# Replacements in a minibinder against a DUF2147 domain-containing protein

The target is a DUF2147 domain-containing protein from Alphaproteobacteria.

Target sequence: MRALLLAAFVFGLPSISHAQSSPLGLWLAESGKAAVEITECGAAGLCGKIAWLKEPLDESGKPRLDKNNPAAELKSQKLCGLLMVGNFKPAGKPNEWDGGFIYNPEDGKTYSSEMELKSPDVLGVRGYVGIPLFGKSQTWTRLPNEHQRCKV

Starting binder sequence: DEEEEDYSVEEEMKYMLKLMKDLLDDLLKDSGGEENELELQMLMYYLQLFANFEDEIKDKGGDDEETKEELQRFMRMMPEMMENRLRQRKKKKQ

Co-folded model of the target and the binder:
Amino acid sequence: MRALLLAAFVFGLPSISHAQSSPLGLWLAESGKAAVEITECGAAGLCGKIAWLKEPLDESGKPRLDKNNPAAELKSQKLCGLLMVGNFKPAGKPNEWDGGFIYNPEDGKTYSSEMELKSPDVLGVRGYVGIPLFGKSQTWTRLPNEHQRCKV
Amino acid sequence: DEEEEDYSVEEEMKYMLKLMKDLLDDLLKDSGGEENELELQMLMYYLQLFANFEDEIKDKGGDDEETKEELQRFMRMMPEMMENRLRQRKKKKQ
């Protein structure tokens, strides 16, 4: 029993886990200021909410809000828990998703977006307006599931 | 079940804008639940992308084959939850 388990444990290590398996999970955005948790959102495709902020409180000690949102009704949303990316669908190649959106709360603008899982822990996220040629790319880095998240 | 319509790019964009404004009005009146909030956010993001696409077409002149293909690609990228609402509106009154 235990000898067979040890032998299987030694022999049976193809890298089955981790192998370019999923864009799901917690990702640190390139700036290091926010982490986004990507999940399956049903009819909204793959989507991602801000799950951690380096500085979750403003200068007055209150939660940071989505103050630059162009919709007045949404300006009072907290940045913690805010939907930041969504609508990603498989792009017809493994490890690629397209058709998505990425919202930047710093400028209040929404961009078309594509994602590529470059390795198990490295996610390329590209945002663009209209023509894909003029896009900008970011590199997001996987965080462990035990990483701290927004409290509220 | 979908009908192909042979509209100009400008006419299709006007039609899309009207549909999205109707969806927005429905969602704002329906003001319920967490699912409604996700759908509103997705629609607002799609509307912002549409506005960017509209500006790009005005700059280019708008009627070549590349622009038509981009519009079709944009329309196919519509969130599924919005497509579901549009189907429900069709079934109520044709």

All structures and effects reported here come from a computational model and, though plausible, have not been checked by experiment.

## 1. M81A

M81A is predicted to bind worse than its parent, the best design so far, which here is the starting binder. Met81, in binder helix 4, lies against target Ala44 and forms a backbone hydrogen bond with target Ala43. Alanine only grazes Ala43, suggesting that the longer side chain helps hold helix 4 against this edge of the site. Met81 is retained.

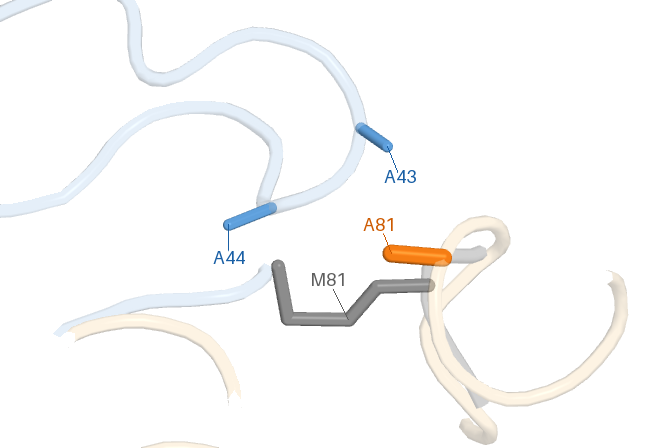
M81A beside target Ala43 and Ala44, with the old side chain in gray, the new one in orange and target residues in blue. In every panel, a dashed line is a polar contact in that particular model; the discussion ignores those that don't recur across predictions.

## 2. M44H/E56V/M77G

With M44H/E56V/M77G, the modelled interface improves greatly. In binder helix 2, His44 keeps the methionine's contact with target Leu74, reaches target Ala71 and hydrogen-bonds to target Glu73, combining a flat packing surface with a polar group. Val56 touches target Gly130 as the glutamate did, but without a charge. In a binder loop, Gly77 gives up the methionine's contacts with target Asn87 and Gly99.

The pose also shifts. Binder Met42 and Pro79 leave target Asn87, while binder Tyr46 and Glu70 gain hydrogen bonds to target Asn87 and Tyr128, respectively. The gain cannot be assigned to any one replacement, and all three pass into the new parent.

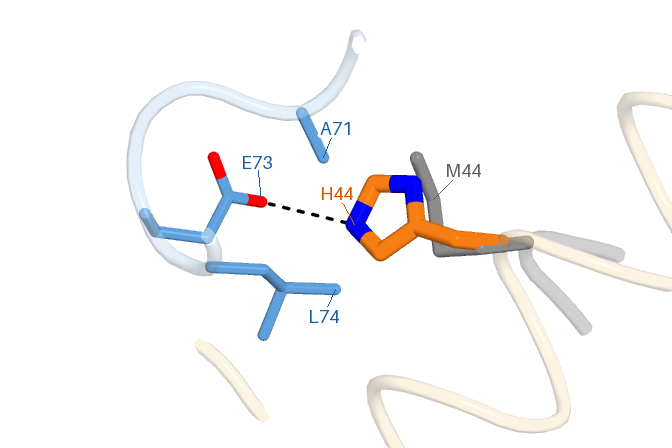
M44H with target Ala71, Glu73 and Leu74.

## 3. L49R/E70F/M81W

L49R/E70F/M81W ranks far worse than the parent, and the model cannot place this binder reliably. In the parent, binder Leu49 rests on target Phe101, Thr110 and Tyr111, Glu70 in binder helix 3 bonds to target Tyr128, and binder Met81 covers target Ala43 and Ala44. Adding charge at a greasy contact, removing a hydrogen-bond acceptor and adding bulk could each do harm, but their effects cannot be separated. The parent is unchanged.

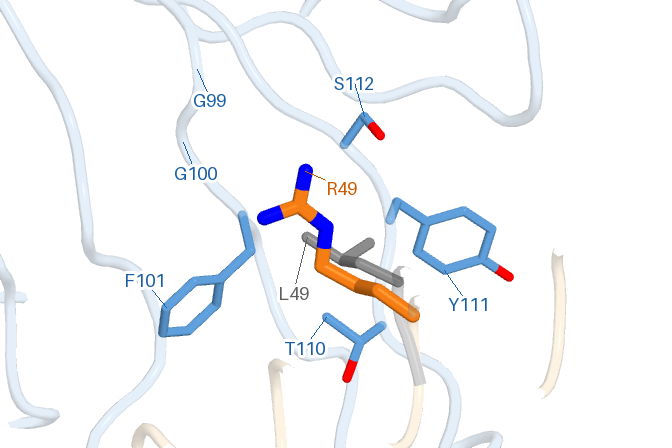
L49R near target Phe101, Thr110, Tyr111 and Ser112.

## 4. Y46W/G77A/M81F

Y46W/G77A/M81F scores far below the parent. Tryptophan lacks the hydroxyl of binder Tyr46 and loses both the hydrogen bond to target Asn87 and the contact with target Phe101. Binder Phe81 only brushes target Ala43. Binder Ala77 restores contacts with target Asn87 and Gly99, evidently without compensating. The larger or stiffer rings may fit poorly, although neither is tested alone. None of the replacements is kept.

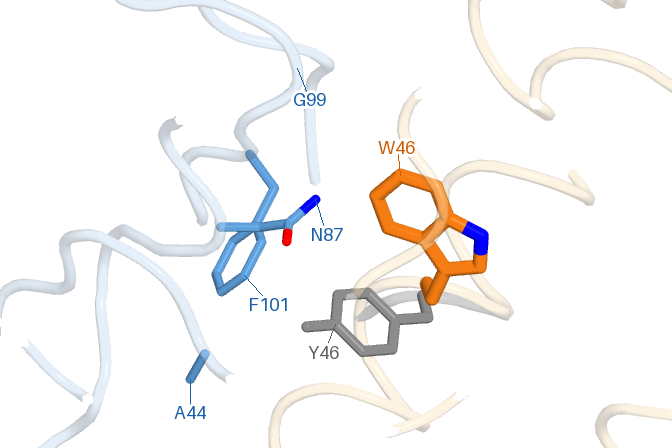
Y46W among target Ala44, Asn87, Gly99 and Phe101.

## 5. E66N/G77D

The modelled interface deteriorates sharply with E66N/G77D. In binder helix 3, the shorter Asn66 no longer reaches target Ile131, and nearby binder Glu70 loses its bond to target Tyr128. Binder Asp77, like alanine in step 4, makes a backbone hydrogen bond to target Asn87 and touches target Gly99. Glycine may allow a loop shape that serves the rest of the interface better, but the loosening of helix 3 could equally explain the result. The parent stands.

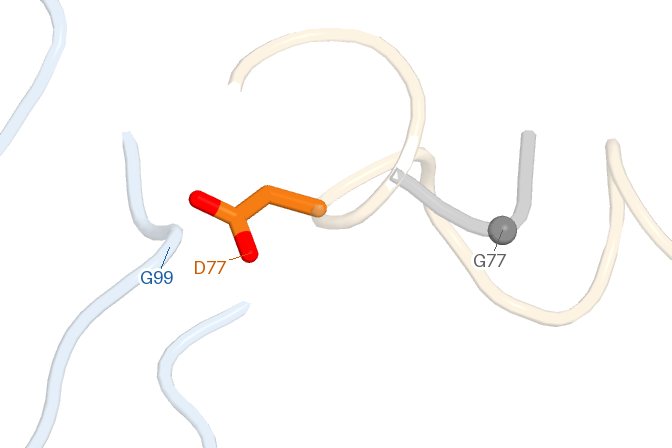
G77D beside target Gly99, with the old binder superimposed on the new pose.

## 6. R76Q

R76Q is predicted to bind worse. Arg76, in the loop before binder helix 4, forms a salt bridge with target Asp98 and hydrogen bonds with target Lys89 and the backbone of target Pro90. The shorter, neutral glutamine makes no lasting contact, and binder Phe74 also loses its backbone bond to target Asn87. This single replacement suggests that arginine's reach and charged, hydrogen-bonding tip secure the loop, and Arg76 stays.

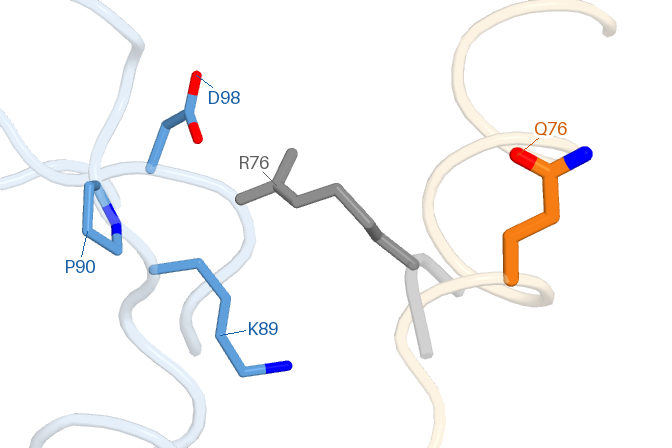
R76Q with target Lys89, Pro90 and Asp98.

## 7. Q41N

Q41N ranks better than the parent. Gln41, in binder helix 2, leans on target Leu74, Gln77 and Leu83 without a hydrogen bond. Asparagine, one methylene shorter, exchanges that packing for a hydrogen bond to target Gln77. The shorter side chain probably places its amide at a better distance from this partner. The variant becomes the parent.

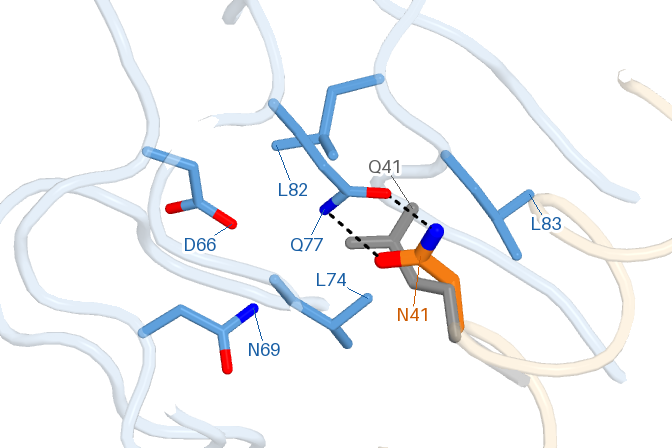
Q41N among target Leu74, Gln77, Leu82 and Leu83.

## 8. F53L/F74E

F53L/F74E is predicted to bind much worse. Phe53, in binder helix 2, only skims target Ser112 and Gly130, and leucine loses even that. In binder helix 3, Glu74 bonds to target Ser112 but abandons the phenylalanine's packing and backbone bond at target Asn87. Binder Arg76 also parts from target Lys89, and binder Met81 from target Ala44. The two rings may support neighbouring contacts more than their own modest ones imply. Both phenylalanines remain.

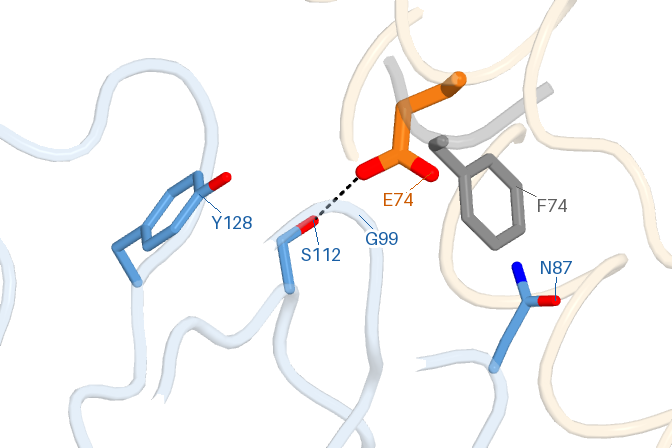
F74E with target Asn87, Gly99, Ser112 and Tyr128.

## 9. H44S/R73F/F74W

H44S/R73F/F74W ranks far below the parent. Binder Ser44 loses the histidine's hydrogen bond to target Glu73 and is only loosely in touch with target Ala71 and Leu74, probably because it is too short. In binder helix 3, Phe73 sets a nonpolar ring against target Asp98, where the arginine offered a complementary charge but little contact. Binder Trp74 trades target Asn87 for packing and a hydrogen bond at target Gly99. Any of these could contribute, and the set is dropped.

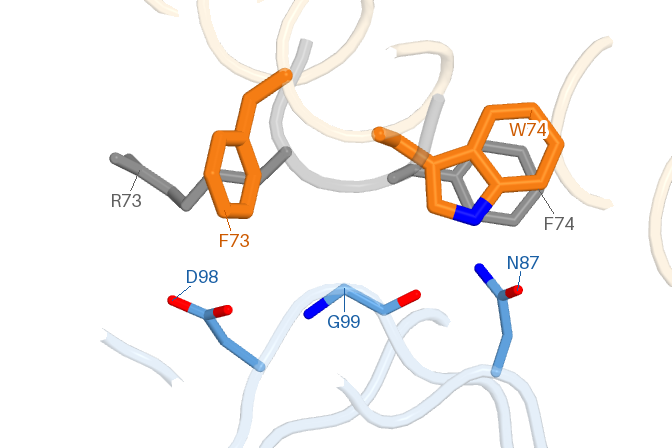
F74W and R73F near target Asn87, Asp98 and Gly99.

## 10. L28S/E70A/R76K

The modelled interface deteriorates with L28S/E70A/R76K, and each replacement removes contacts. Ser28, in binder helix 1, no longer meets target Glu73. Binder Ala70 cannot hydrogen-bond to target Tyr128 and also leaves target Pro132. Binder Lys76 keeps a positive charge yet forms no salt bridge with target Asp98. Together with step 6, this hints that charge alone cannot stand in for arginine, although the penalty here may be shared. The parent is kept.

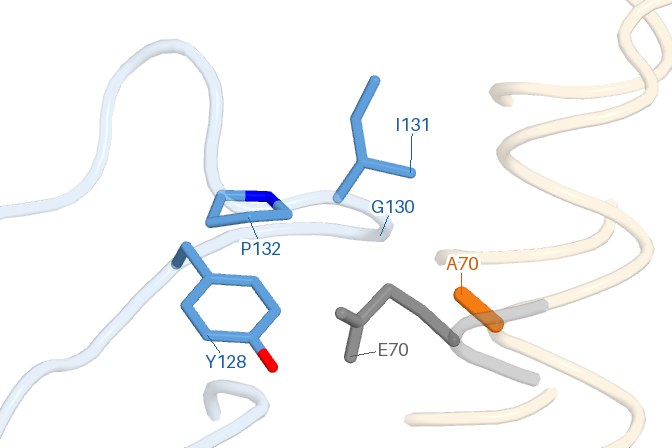
E70A beside target Tyr128, Gly130, Ile131 and Pro132.

## 11. F53Y

F53Y scores below the parent. The added hydroxyl on binder residue 53 bonds to target Ser112, and the ring settles onto target Gly130, which would seem favourable. However, binder Glu70 now lies close to target Glu114. Repulsion between these acids may offset the new bond, but the contacts do not settle the cause. Phe53 is retained.

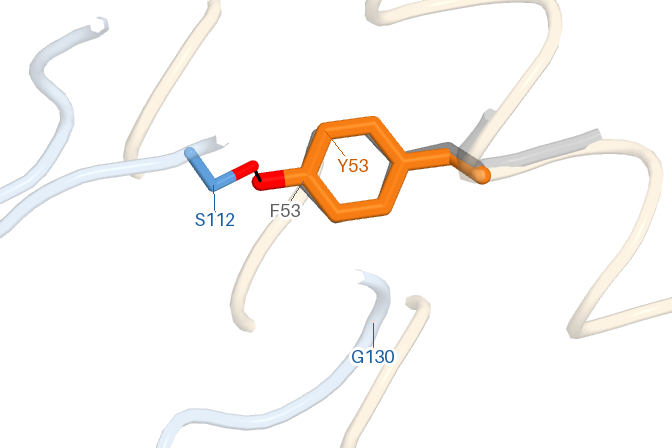
F53Y with target Ser112 and Gly130.

## 12. L49R/V56F/E70Y

L49R/V56F/E70Y ranks worse, with a shifted pose. Binder Arg49 still lies along target Phe101 and Thr110 but loses target Tyr111 and Ser112. Binder Phe56 leaves target Gly130, and binder Tyr70 moves there at the expense of the glutamate's bond to target Tyr128. Binder Tyr46 also detaches from target Asn87 and Phe101. The combined bulk may displace the helices. Unlike in step 3, the model can place a binder carrying Arg49, but these replacements are also discarded.

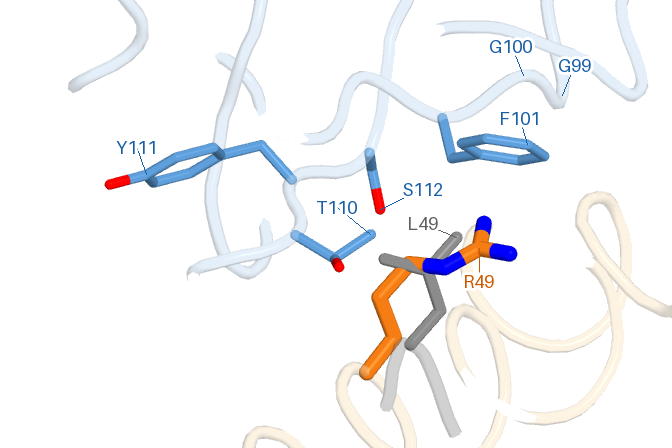
L49R with target Phe101, Thr110, Tyr111 and Ser112.

## 13. Y45H

Y45H is predicted to bind worse. Tyr45, in binder helix 2, lies among target Leu83, Phe101, Tyr103 and Thr110 and hydrogen-bonds to the Leu83 backbone. Histidine keeps much of this packing but loses Leu83 and bonds to Thr110 instead. In this parent, the longer tyrosine appears to span the pocket more effectively, and it is kept.

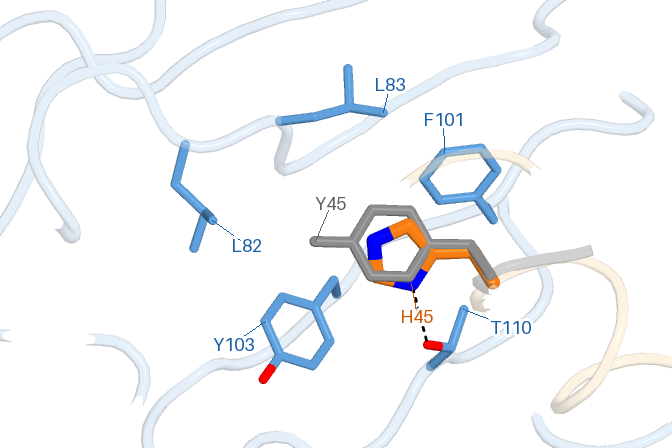
Y45H among target Leu83, Phe101, Tyr103 and Thr110.

## 14. T67L

T67L ranks about level with the parent. In binder helix 3, leucine turns the threonine's glancing contact with target Gly130 and Ile131 into closer packing, and binder Arg73 gains a salt bridge with target Asp98. The contacts do not explain why these additions bring no clear benefit. The parent keeps Thr67.

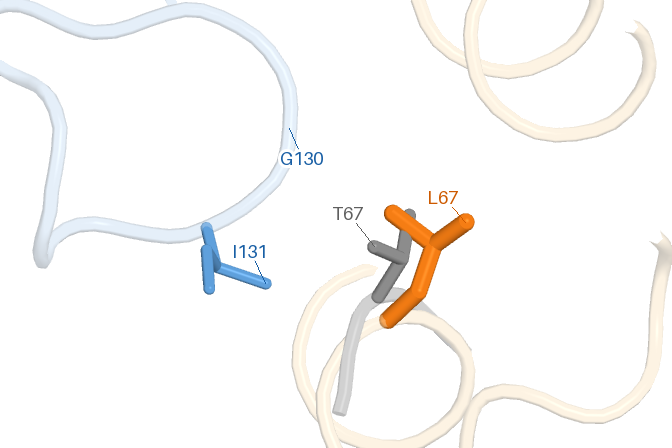
T67L beside target Gly130 and Ile131.

## 15. L49V/N84E

With L49V/N84E, the modelled interface improves. Binder Val49 makes lighter contact than leucine with target Phe101, Thr110, Tyr111 and Ser112. Position 84, in binder helix 4, stays clear of the target with either side chain. Elsewhere along binder helix 2, Leu40, Met42 and Phe53 gain contacts with target Leu74, Ala44 and Gly130, respectively. The smaller valine may let the helix seat more evenly, though an indirect effect of Glu84 cannot be excluded. Both replacements enter the parent.

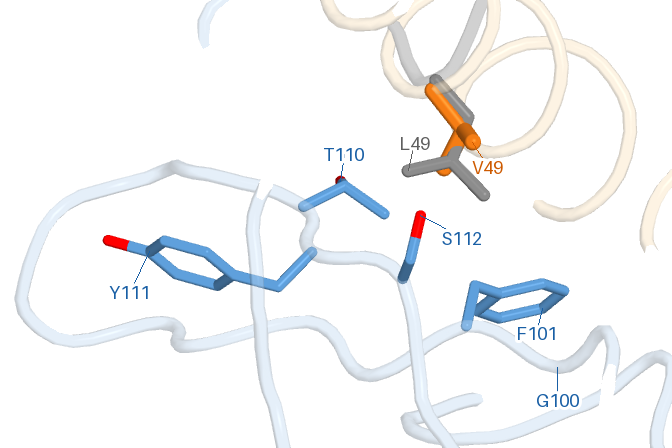
L49V with target Phe101, Thr110, Tyr111 and Ser112.

## 16. Y45H/Y46F

Y45H/Y46F scores about the same as the parent. Binder His45 again exchanges target Leu83 for a bond to target Thr110. Binder Phe46 loses the hydrogen bond to target Asn87 but, unlike tryptophan in step 4, stays against both Asn87 and target Phe101. The penalty seen in step 13 does not recur, whether because of Phe46 or the changed parent, so neither tyrosine hydroxyl appears indispensable. Both tyrosines are nevertheless retained.

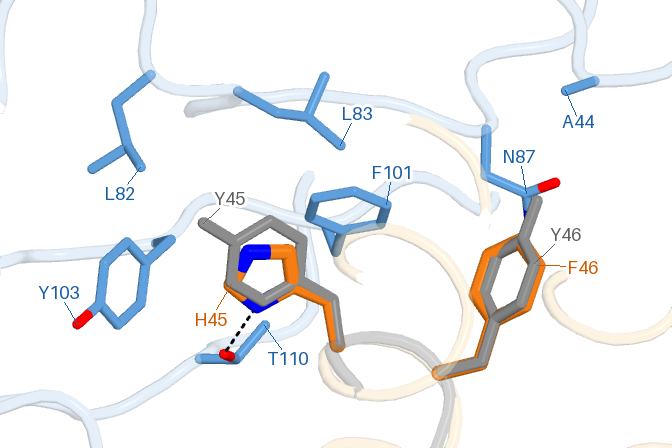
Y45H and Y46F with target Leu83, Asn87, Phe101, Tyr103 and Thr110.

## Final design and target preferences

The best design arises at step 15 and carries Q41N/M44H/L49V/E56V/M77G/N84E. It ranks far better than the starting binder, and its interface is predicted with confidence.

Final binder sequence: DEEEEDYSVEEEMKYMLKLMKDLLDDLLKDSGGEENELELNMLHYYLQVFANFEDVIKDKGGDDEETKEELQRFMRGMPEMMEERLRQRKKKKQ

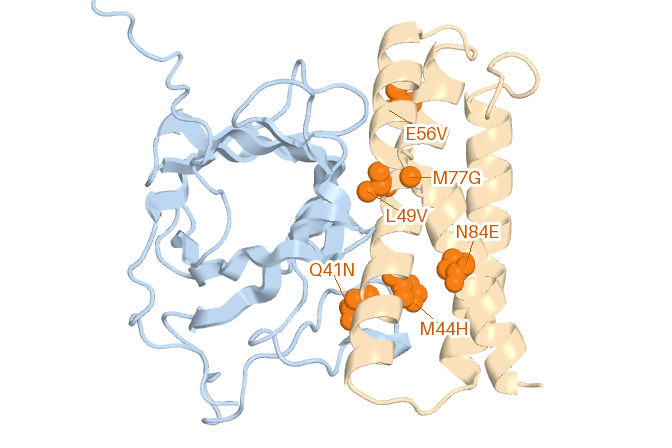
The final complex, with the target in pale blue, the binder in pale orange and the side chains that differ from the start as orange spheres.

The predictions favour a central helix with hydrophobic and aromatic side chains, at binder positions 42, 45 and 46, over target Leu83, Phe101 and Tyr103. Tyrosine suits 45 and 46, although a histidine and phenylalanine pair is tolerated. Polar groups flank this core, with binder Asn41 bonding to target Gln77, binder His44 to target Glu73, and binder Gln48 and Asn52 to target Thr110. Small nonpolar residues at binder positions 49 and 56 accompany the gains, though neither is tested alone.

At the edges, the model favours binder Arg76 against target Asp98 and binder Met81 against target Ala43 and Ala44, both supported by single replacements. Less direct evidence supports binder Glu70 at target Tyr128, binder Phe74 at target Asn87, and glycine at binder position 77.

The predictions disfavour shortening binder residues 76 or 81 and adding a hydroxyl to binder Phe53. Combinations with arginine at binder position 49, or large rings at 70 or 81, also rank worse. In these models, a new contact seldom pays when established ones are lost along with it.